# Designing a minibinder against a Nif11-like leader peptide precursor

A tryptophan, the only one in its sequence, stands on a helix of the target, a Nif11-like leader peptide family natural product precursor from Candidatus Thiosymbion oneisti. The binder is an 86-residue helical protein. All structures and binding outcomes here come from computation, and none has been measured.

Target sequence: MSVKNALQFIVQLRADEELSKQLVFSDGVPELESLVRLGDKIGLSFTVEELRVAHKHDWGMRYISCSRSTPTSGS

Starting binder: SENSKNLHLYFAFLMFKDHPEELERFAEESAGSEDGRILYRFFRELRALANDPSVSERETARRFIRFFKRNPHLFDIFLELIRLLQ

Backbone model:
């Protein structure tokens, strides 16, 4: 278990749509248990507290690497 | 995918939960525009819900996600406010 595992999980979810499809949502809101369960299933164990820390790091990493470019690099 | 967008919005909600006063203040400073005024009012509503013990965090998250799915240009502005926290 670690914040590093939670961060890697967030990164993998963003890159892997099949992984994100395994999450359980209710009215568009994910169930936190499903995030923890899925992380554990793929070898990235973490707690809800570690996930809350990790998402802040993910935001920082995204904005540090983000450039103000034209929309030609849209997803 | 819809799941990826919902998850991204959920993490954005967690950022709001962690920095409610600063994000409200930033939106207030942008209230010279219509979009800034709309965001300011929305943030005040969310903070009131977060202080209401009869409203679950899930229900507040649902309102957050629904609002920005209906108003994607406002989510772009929200992301700029997040940059100010960095």
């Amino acid at each position: 278990m670690s914040v590093k595992n939670a961060l890697q999980f967030i990164v993998q979810l963003r890159a892997d749509e099949e992984l994100s499809k395994q999450l359980v949502f209710s009215d568009g809101v994910p169930e936190l248990e499903s995030l923890v369960r899925l992380g554990d299933k793929i070898g990235l164990s973490f707690t809800v507290e570690e996930l809350r820390v990790a998402h802040k790091h993910d935001w920082g990493m995204r904005y540090i690497s983000c450039s103000r470019s034209t929309p030609t690099s849209g997803s | 995918s819809e799941n990826s967008k919902n998850l991204h919005l959920y993490f954005a909600f967690l950022m709001f939960k962690d920095h409610p006063e600063e994000l409200e203040r930033f939106a207030e400073e942008s209230a010279g525009s219509e979009d800034g005024r709309i965001l300011y009012r929305f943030f005040r509503e969310l903070r009131a819900l977060a202080n209401d013990p009869s409203v679950s965090e899930r229900e507040t998250a649902r309102r957050f996600i629904r609002f920005f799915k209906r108003n994607p240009h406002l989510f772009d502005i929200f992301l700029e406010l997040i940059r100010l926290l960095q």

The binder's first helix runs from the target's S20 and F25 to its H55 and W59. Its fourth helix meets the target loop around V29, and its fifth reaches the target's W59 and Y63. Each candidate carries one substitution and is compared with the working design, the best so far.

## L to Y at position 14

Is L to Y at position 14 worth synthesizing for tighter binding? No, it is predicted to bind worse. In the first helix, the binder's L14 rests against the target's H55. Tyrosine turns to the target's R52 instead and hydrogen bonds with it, while the binder's E57 loses its salt bridge to that arginine. The larger side chain may disrupt more than it adds, and leucine stays.

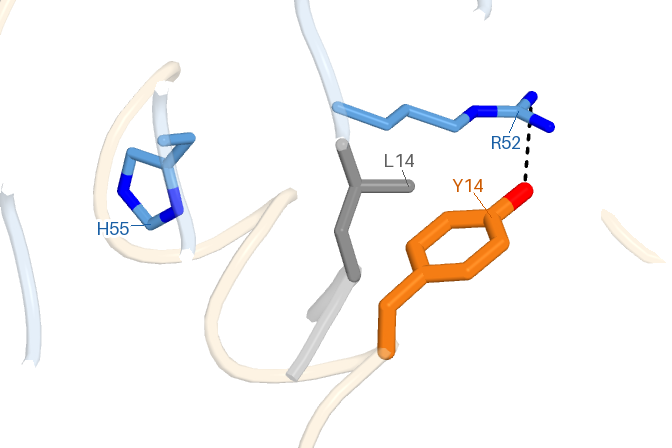
L to Y at position 14 near the target's R52 and H55, with the old side chain gray, the new one orange and target residues blue. The close-ups each come from a single predicted structure, whose polar contacts are dashed; some don't hold up in repeat predictions, and the text doesn't count them.

## Y to F at position 10

Does Y to F at position 10 reduce binding? No, predicted binding holds. Either ring on the first helix lies against the target's V29, P30 and L32, so the hydroxyl seems dispensable on this nonpolar patch. With no clear gain, the working design keeps tyrosine.

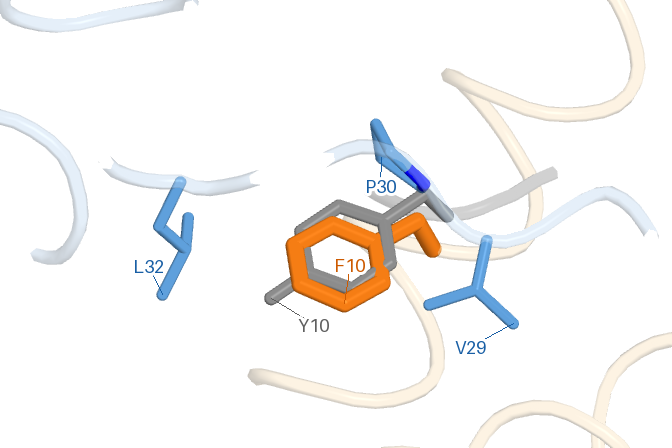
Y to F at position 10, with the target's V29, P30 and L32.

## A to N at position 12

Imagine a candidate that differs only by A to N at position 12. How would its affinity compare? It is predicted to be lower. The binder's A12, in the first helix, sits against the target's W59, whereas asparagine only grazes W59 and H55. A small methyl group probably suits this spot better than a polar amide. Alanine remains.

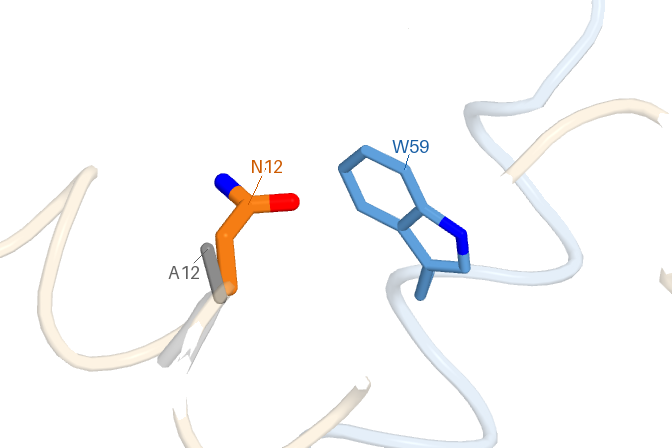
A to N at position 12, with the target's W59.

## L to R at position 7

Is it true that L to R at position 7 leaves binding unaffected? No, binding is expected to drop. The binder's L7, also in the first helix, touches the target's L13 and P30. Arginine keeps L13 but loses P30, and the binder's N3 gives up its hydrogen bond to the backbone of the target's S20. A charge seems poorly suited to these nonpolar surroundings, and leucine stays.

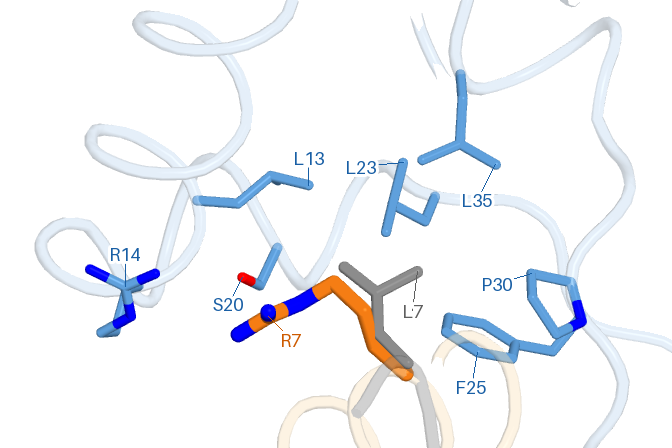
L to R at position 7, with target residues including L13, F25 and P30.

## M to F at position 15

Does M to F at position 15 cost anything in binding? Yes, the model predicts a loss. The binder's M15 reaches from the first helix to the target's H55 and W59. Phenylalanine touches only W59, and the binder's L79 loses contact with that tryptophan. A rigid ring may fit less well than flexible methionine, which is kept.

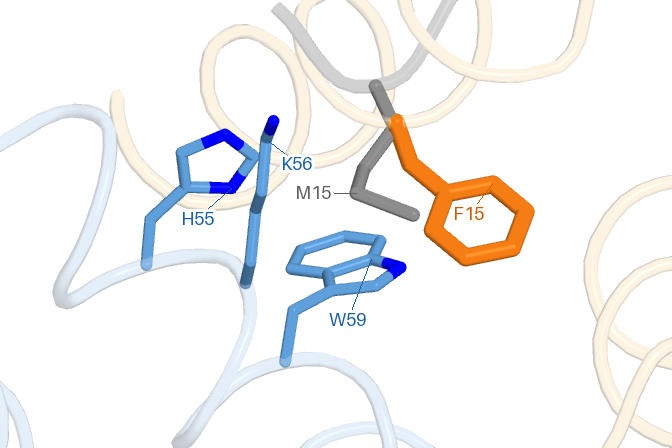
M to F at position 15, with the target's H55, K56 and W59.

## N to Y at position 3

How does N to Y at position 3 change affinity? It probably lowers it, according to the prediction. At the start of the first helix, the binder's N3 hydrogen bonds to the backbone of the target's S20 and touches F25. Tyrosine keeps the F25 contact but loses the bond, which new contacts elsewhere apparently cannot offset. Asparagine stays.

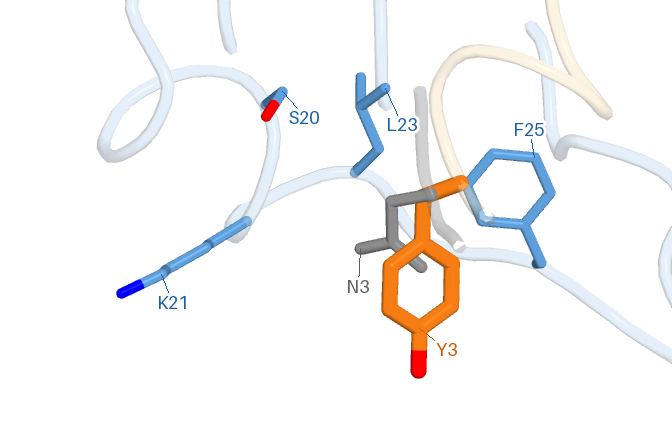
N to Y at position 3, with the target's S20, K21, L23 and F25.

## L to M at position 7

Is L to M at position 7 worth making for tighter binding? Probably not, since predicted binding looks unchanged. Methionine leaves the target's L13, keeps P30 and reaches L23, F25 and L35. One nonpolar side chain seems able to stand in for another here, and the working design retains leucine.

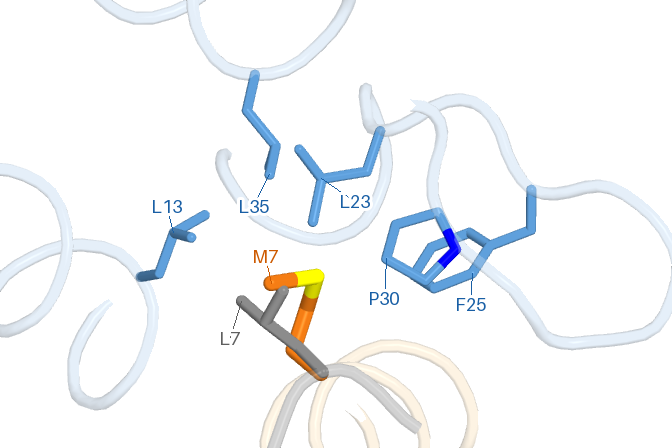
L to M at position 7, with the target's L13, L23, F25, P30 and L35.

## F to G at position 11

Does F to G at position 11 reduce binding? No, it increases predicted binding. The binder's F11, midway along the first helix, presses against the target's I10, L51 and H55. Glycine gives up that packing, but its backbone hydrogen bonds to H55. The backbone of the binder's L7 now bonds to the target's H55 too, and that of its H8 to W59.

Glycine usually destabilizes a helix, but removing the ring here probably lets the binder settle closer to the target. This candidate becomes the working design.

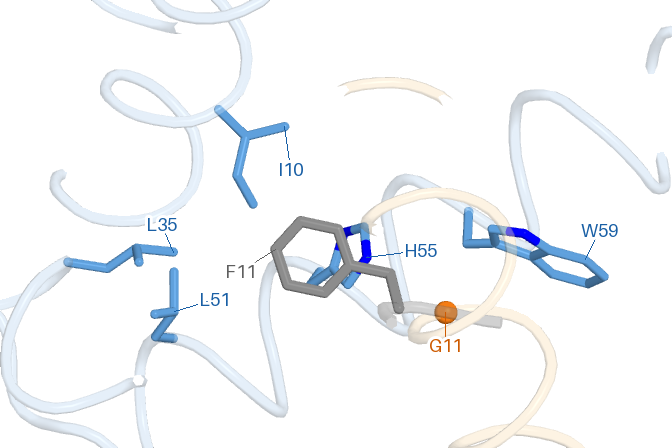
F to G at position 11, with target residues including I10, L51, H55 and W59.

## R to S at position 66

Suppose the working design changes only by R to S at position 66. How would its affinity compare? The computed affinity is roughly unchanged. Neither side chain makes lasting contact with the target from this spot in the fourth helix, which probably explains the indifference. Arginine is retained.

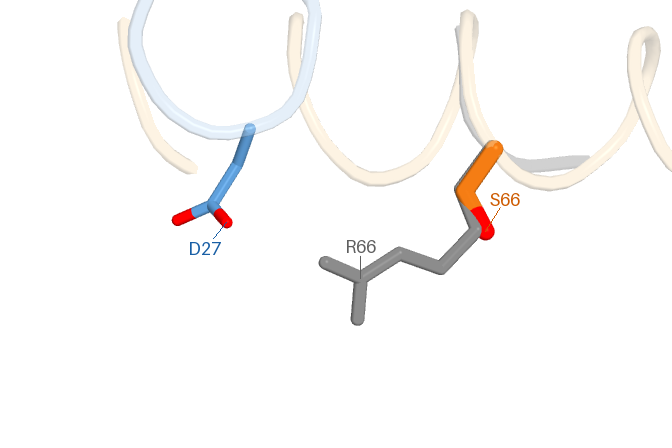
R to S at position 66, with the target's D27.

## L to K at position 7

Is it true that L to K at position 7 leaves binding unaffected? No, the prediction is a drop. The binder's L7 now lies against the target's L23, F25 and P30. Lysine keeps L23, F25 and the backbone bond to H55, but loses P30. As with arginine, the binder's N3 also loses its bond to the target's S20. Positive charge again appears unwelcome, so leucine stays.

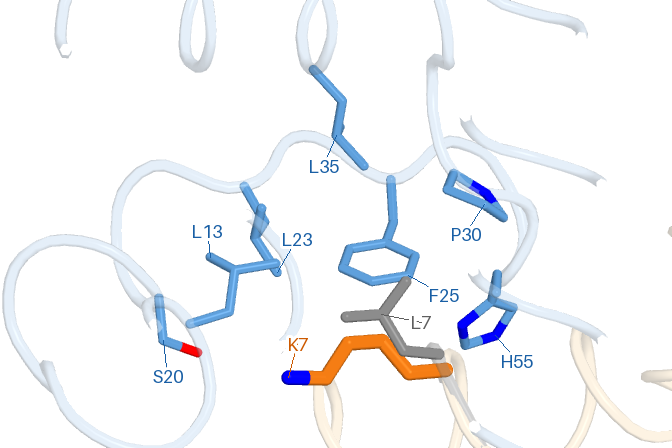
L to K at position 7, with target residues including L23, F25, P30 and H55.

## A to N at position 12, alongside G11

Does A to N at position 12 cost binding when the binder carries G11? Yes, and the predicted loss is large. Asparagine makes only glancing contact with the target's W59, and the binder shifts position. Its L7 loses the hydrogen bond to the target's H55, and its H8 loses its bonds to W59. The closer fit probably leaves little room for anything larger than alanine, which is kept.

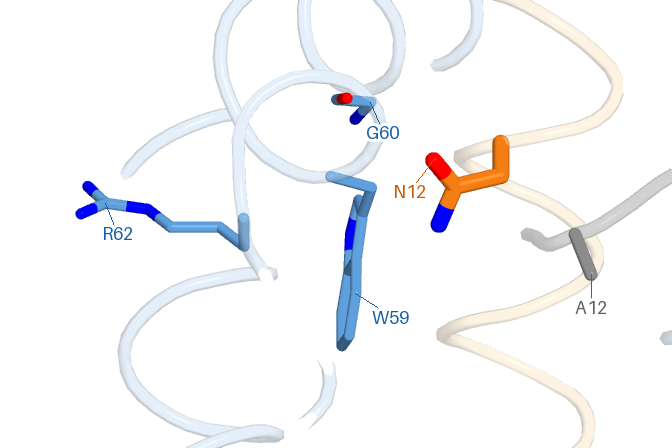
A to N at position 12, with the target's W59, G60 and R62.

## N to F at position 6

How does N to F at position 6 change affinity? It lowers predicted affinity sharply. From the first helix, the binder's N6 touches the target's F25 and G28. Phenylalanine keeps only F25, and the binder's M15 loses contact with the target's K56. The ring may be too bulky beside the loop, though these modest changes do not explain so large a fall. Asparagine remains.

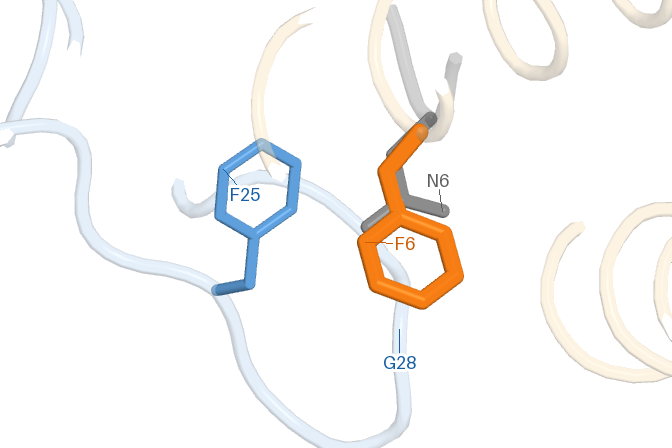
N to F at position 6, with the target's F25 and G28.

## E to W at position 57

Is E to W at position 57 worth synthesizing for tighter binding? Probably not, as modelled binding is about the same. The binder's E57, in the fourth helix, forms a salt bridge with the target's R52. Tryptophan trades this for contact with the target's V29 and L32. The binder's D18 picks up R52, while its G11 loses the bond to the target's H55. Gains and losses may cancel, and glutamate stays.

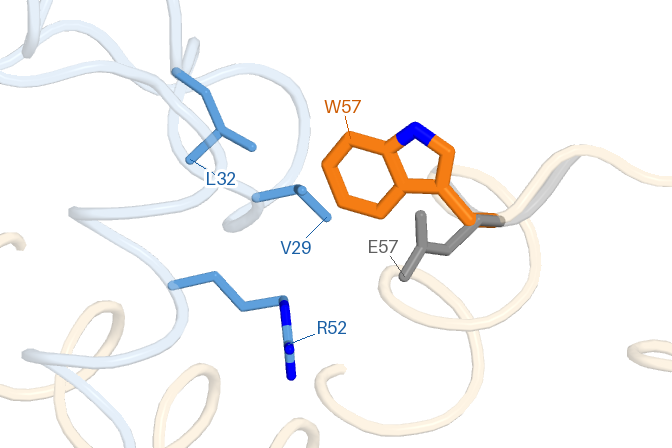
E to W at position 57, with the target's V29, L32 and R52.

## N to M at position 3

Does N to M at position 3 reduce binding? Yes, it is predicted to. Like tyrosine, methionine touches the target's F25 but loses the hydrogen bond to the S20 backbone. The binder's R58 also loses a salt bridge to the target's E31. Both replacements suggest that the amide's bond matters, and asparagine is kept.

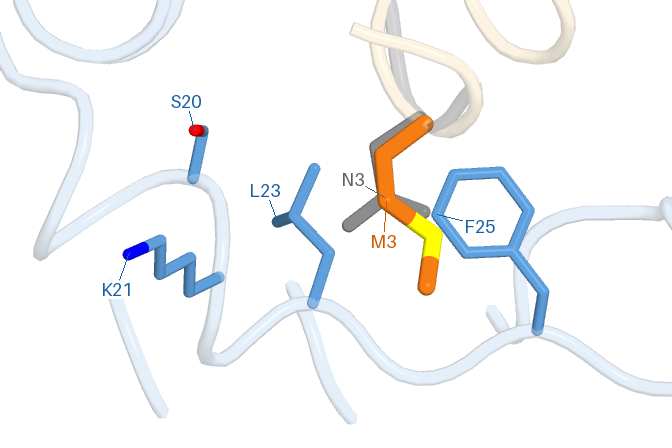
N to M at position 3, with the target's S20, K21, L23 and F25.

## Y to F at position 10, alongside G11

Imagine the G11 working design with Y to F at position 10. How would its affinity compare? It is predicted to be higher. Phenylalanine meets the target's V29, P30 and L32 just as tyrosine does, so the contacts do not explain the gain. The substitution was neutral beside the binder's F11, and perhaps the closer fit makes the hydroxyl harder to accommodate. This candidate becomes the working design.

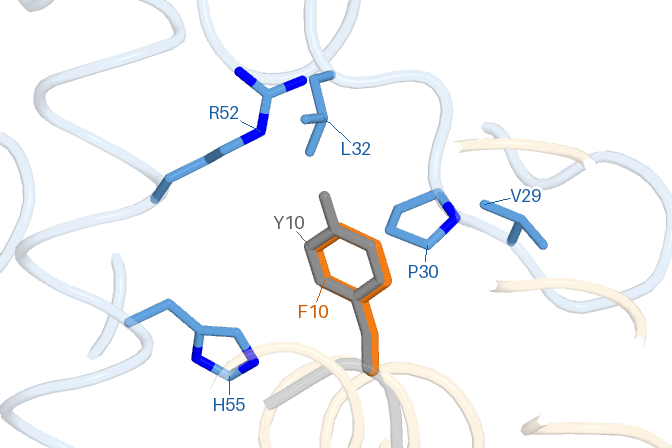
Y to F at position 10, with target residues including V29, P30 and L32.

## H to E at position 8

Is it true that H to E at position 8 leaves binding unaffected? No, binding is expected to rise. In the first helix, the binder's H8 touches the target's W59 and Y63, and hydrogen bonds to W59 through both backbone and side chain. Glutamate keeps the backbone bond and the Y63 contact, while adding a salt bridge to the target's R62 and a hydrogen bond to Y63. The binder's F78 also comes against the target's W59. Pairing with the arginine plausibly drives the gain, and the substitution is carried forward.

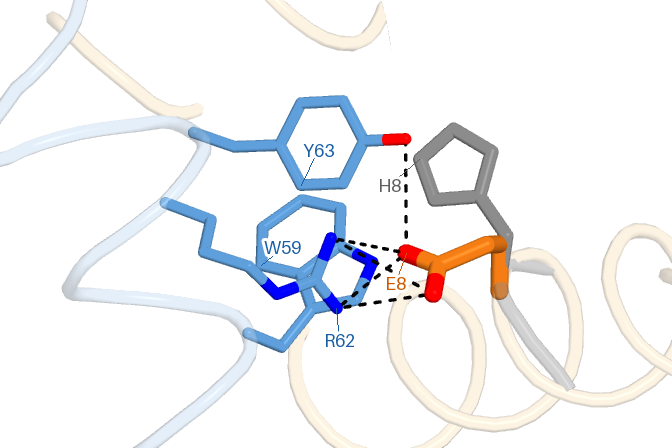
H to E at position 8, with the target's W59, R62 and Y63.

## The resulting design

The best design combines F to G at position 11, Y to F at position 10 and H to E at position 8. It is predicted to bind far better than the starting binder, with a confidently modelled interface.

Final binder: SENSKNLELFGAFLMFKDHPEELERFAEESAGSEDGRILYRFFRELRALANDPSVSERETARRFIRFFKRNPHLFDIFLELIRLLQ

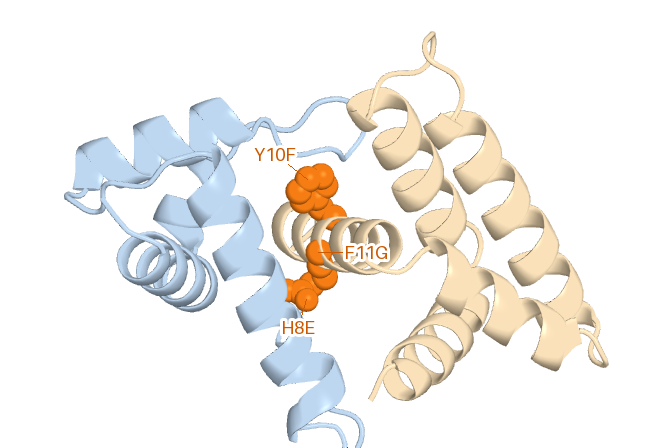
The final complex, with the target pale blue, the binder pale orange and side chains that differ from the start as orange spheres.

## What this target wants from a binder

The predictions favor a first helix that lies close against the target's H55 and W59, with glycine at binder position 11 and alanine at 12. They favor nonpolar side chains at binder positions 7 and 10: leucine or methionine facing the target's loop around F25 and P30, and phenylalanine against its V29, P30 and L32. Among polar residues, they favor asparagine at binder positions 3 and 6, and glutamate at 8 to meet the target's R62 and Y63.

The binder's fourth helix covers the target's V29 and its fifth helps enclose W59, though those contacts go untested. Binder positions 57 and 66 tolerate the substitutions tried. The predictions disfavor positive charge at binder position 7, asparagine at 12, loss of the hydrogen bond at 3, and the aromatic rings tried at 6, 14 and 15.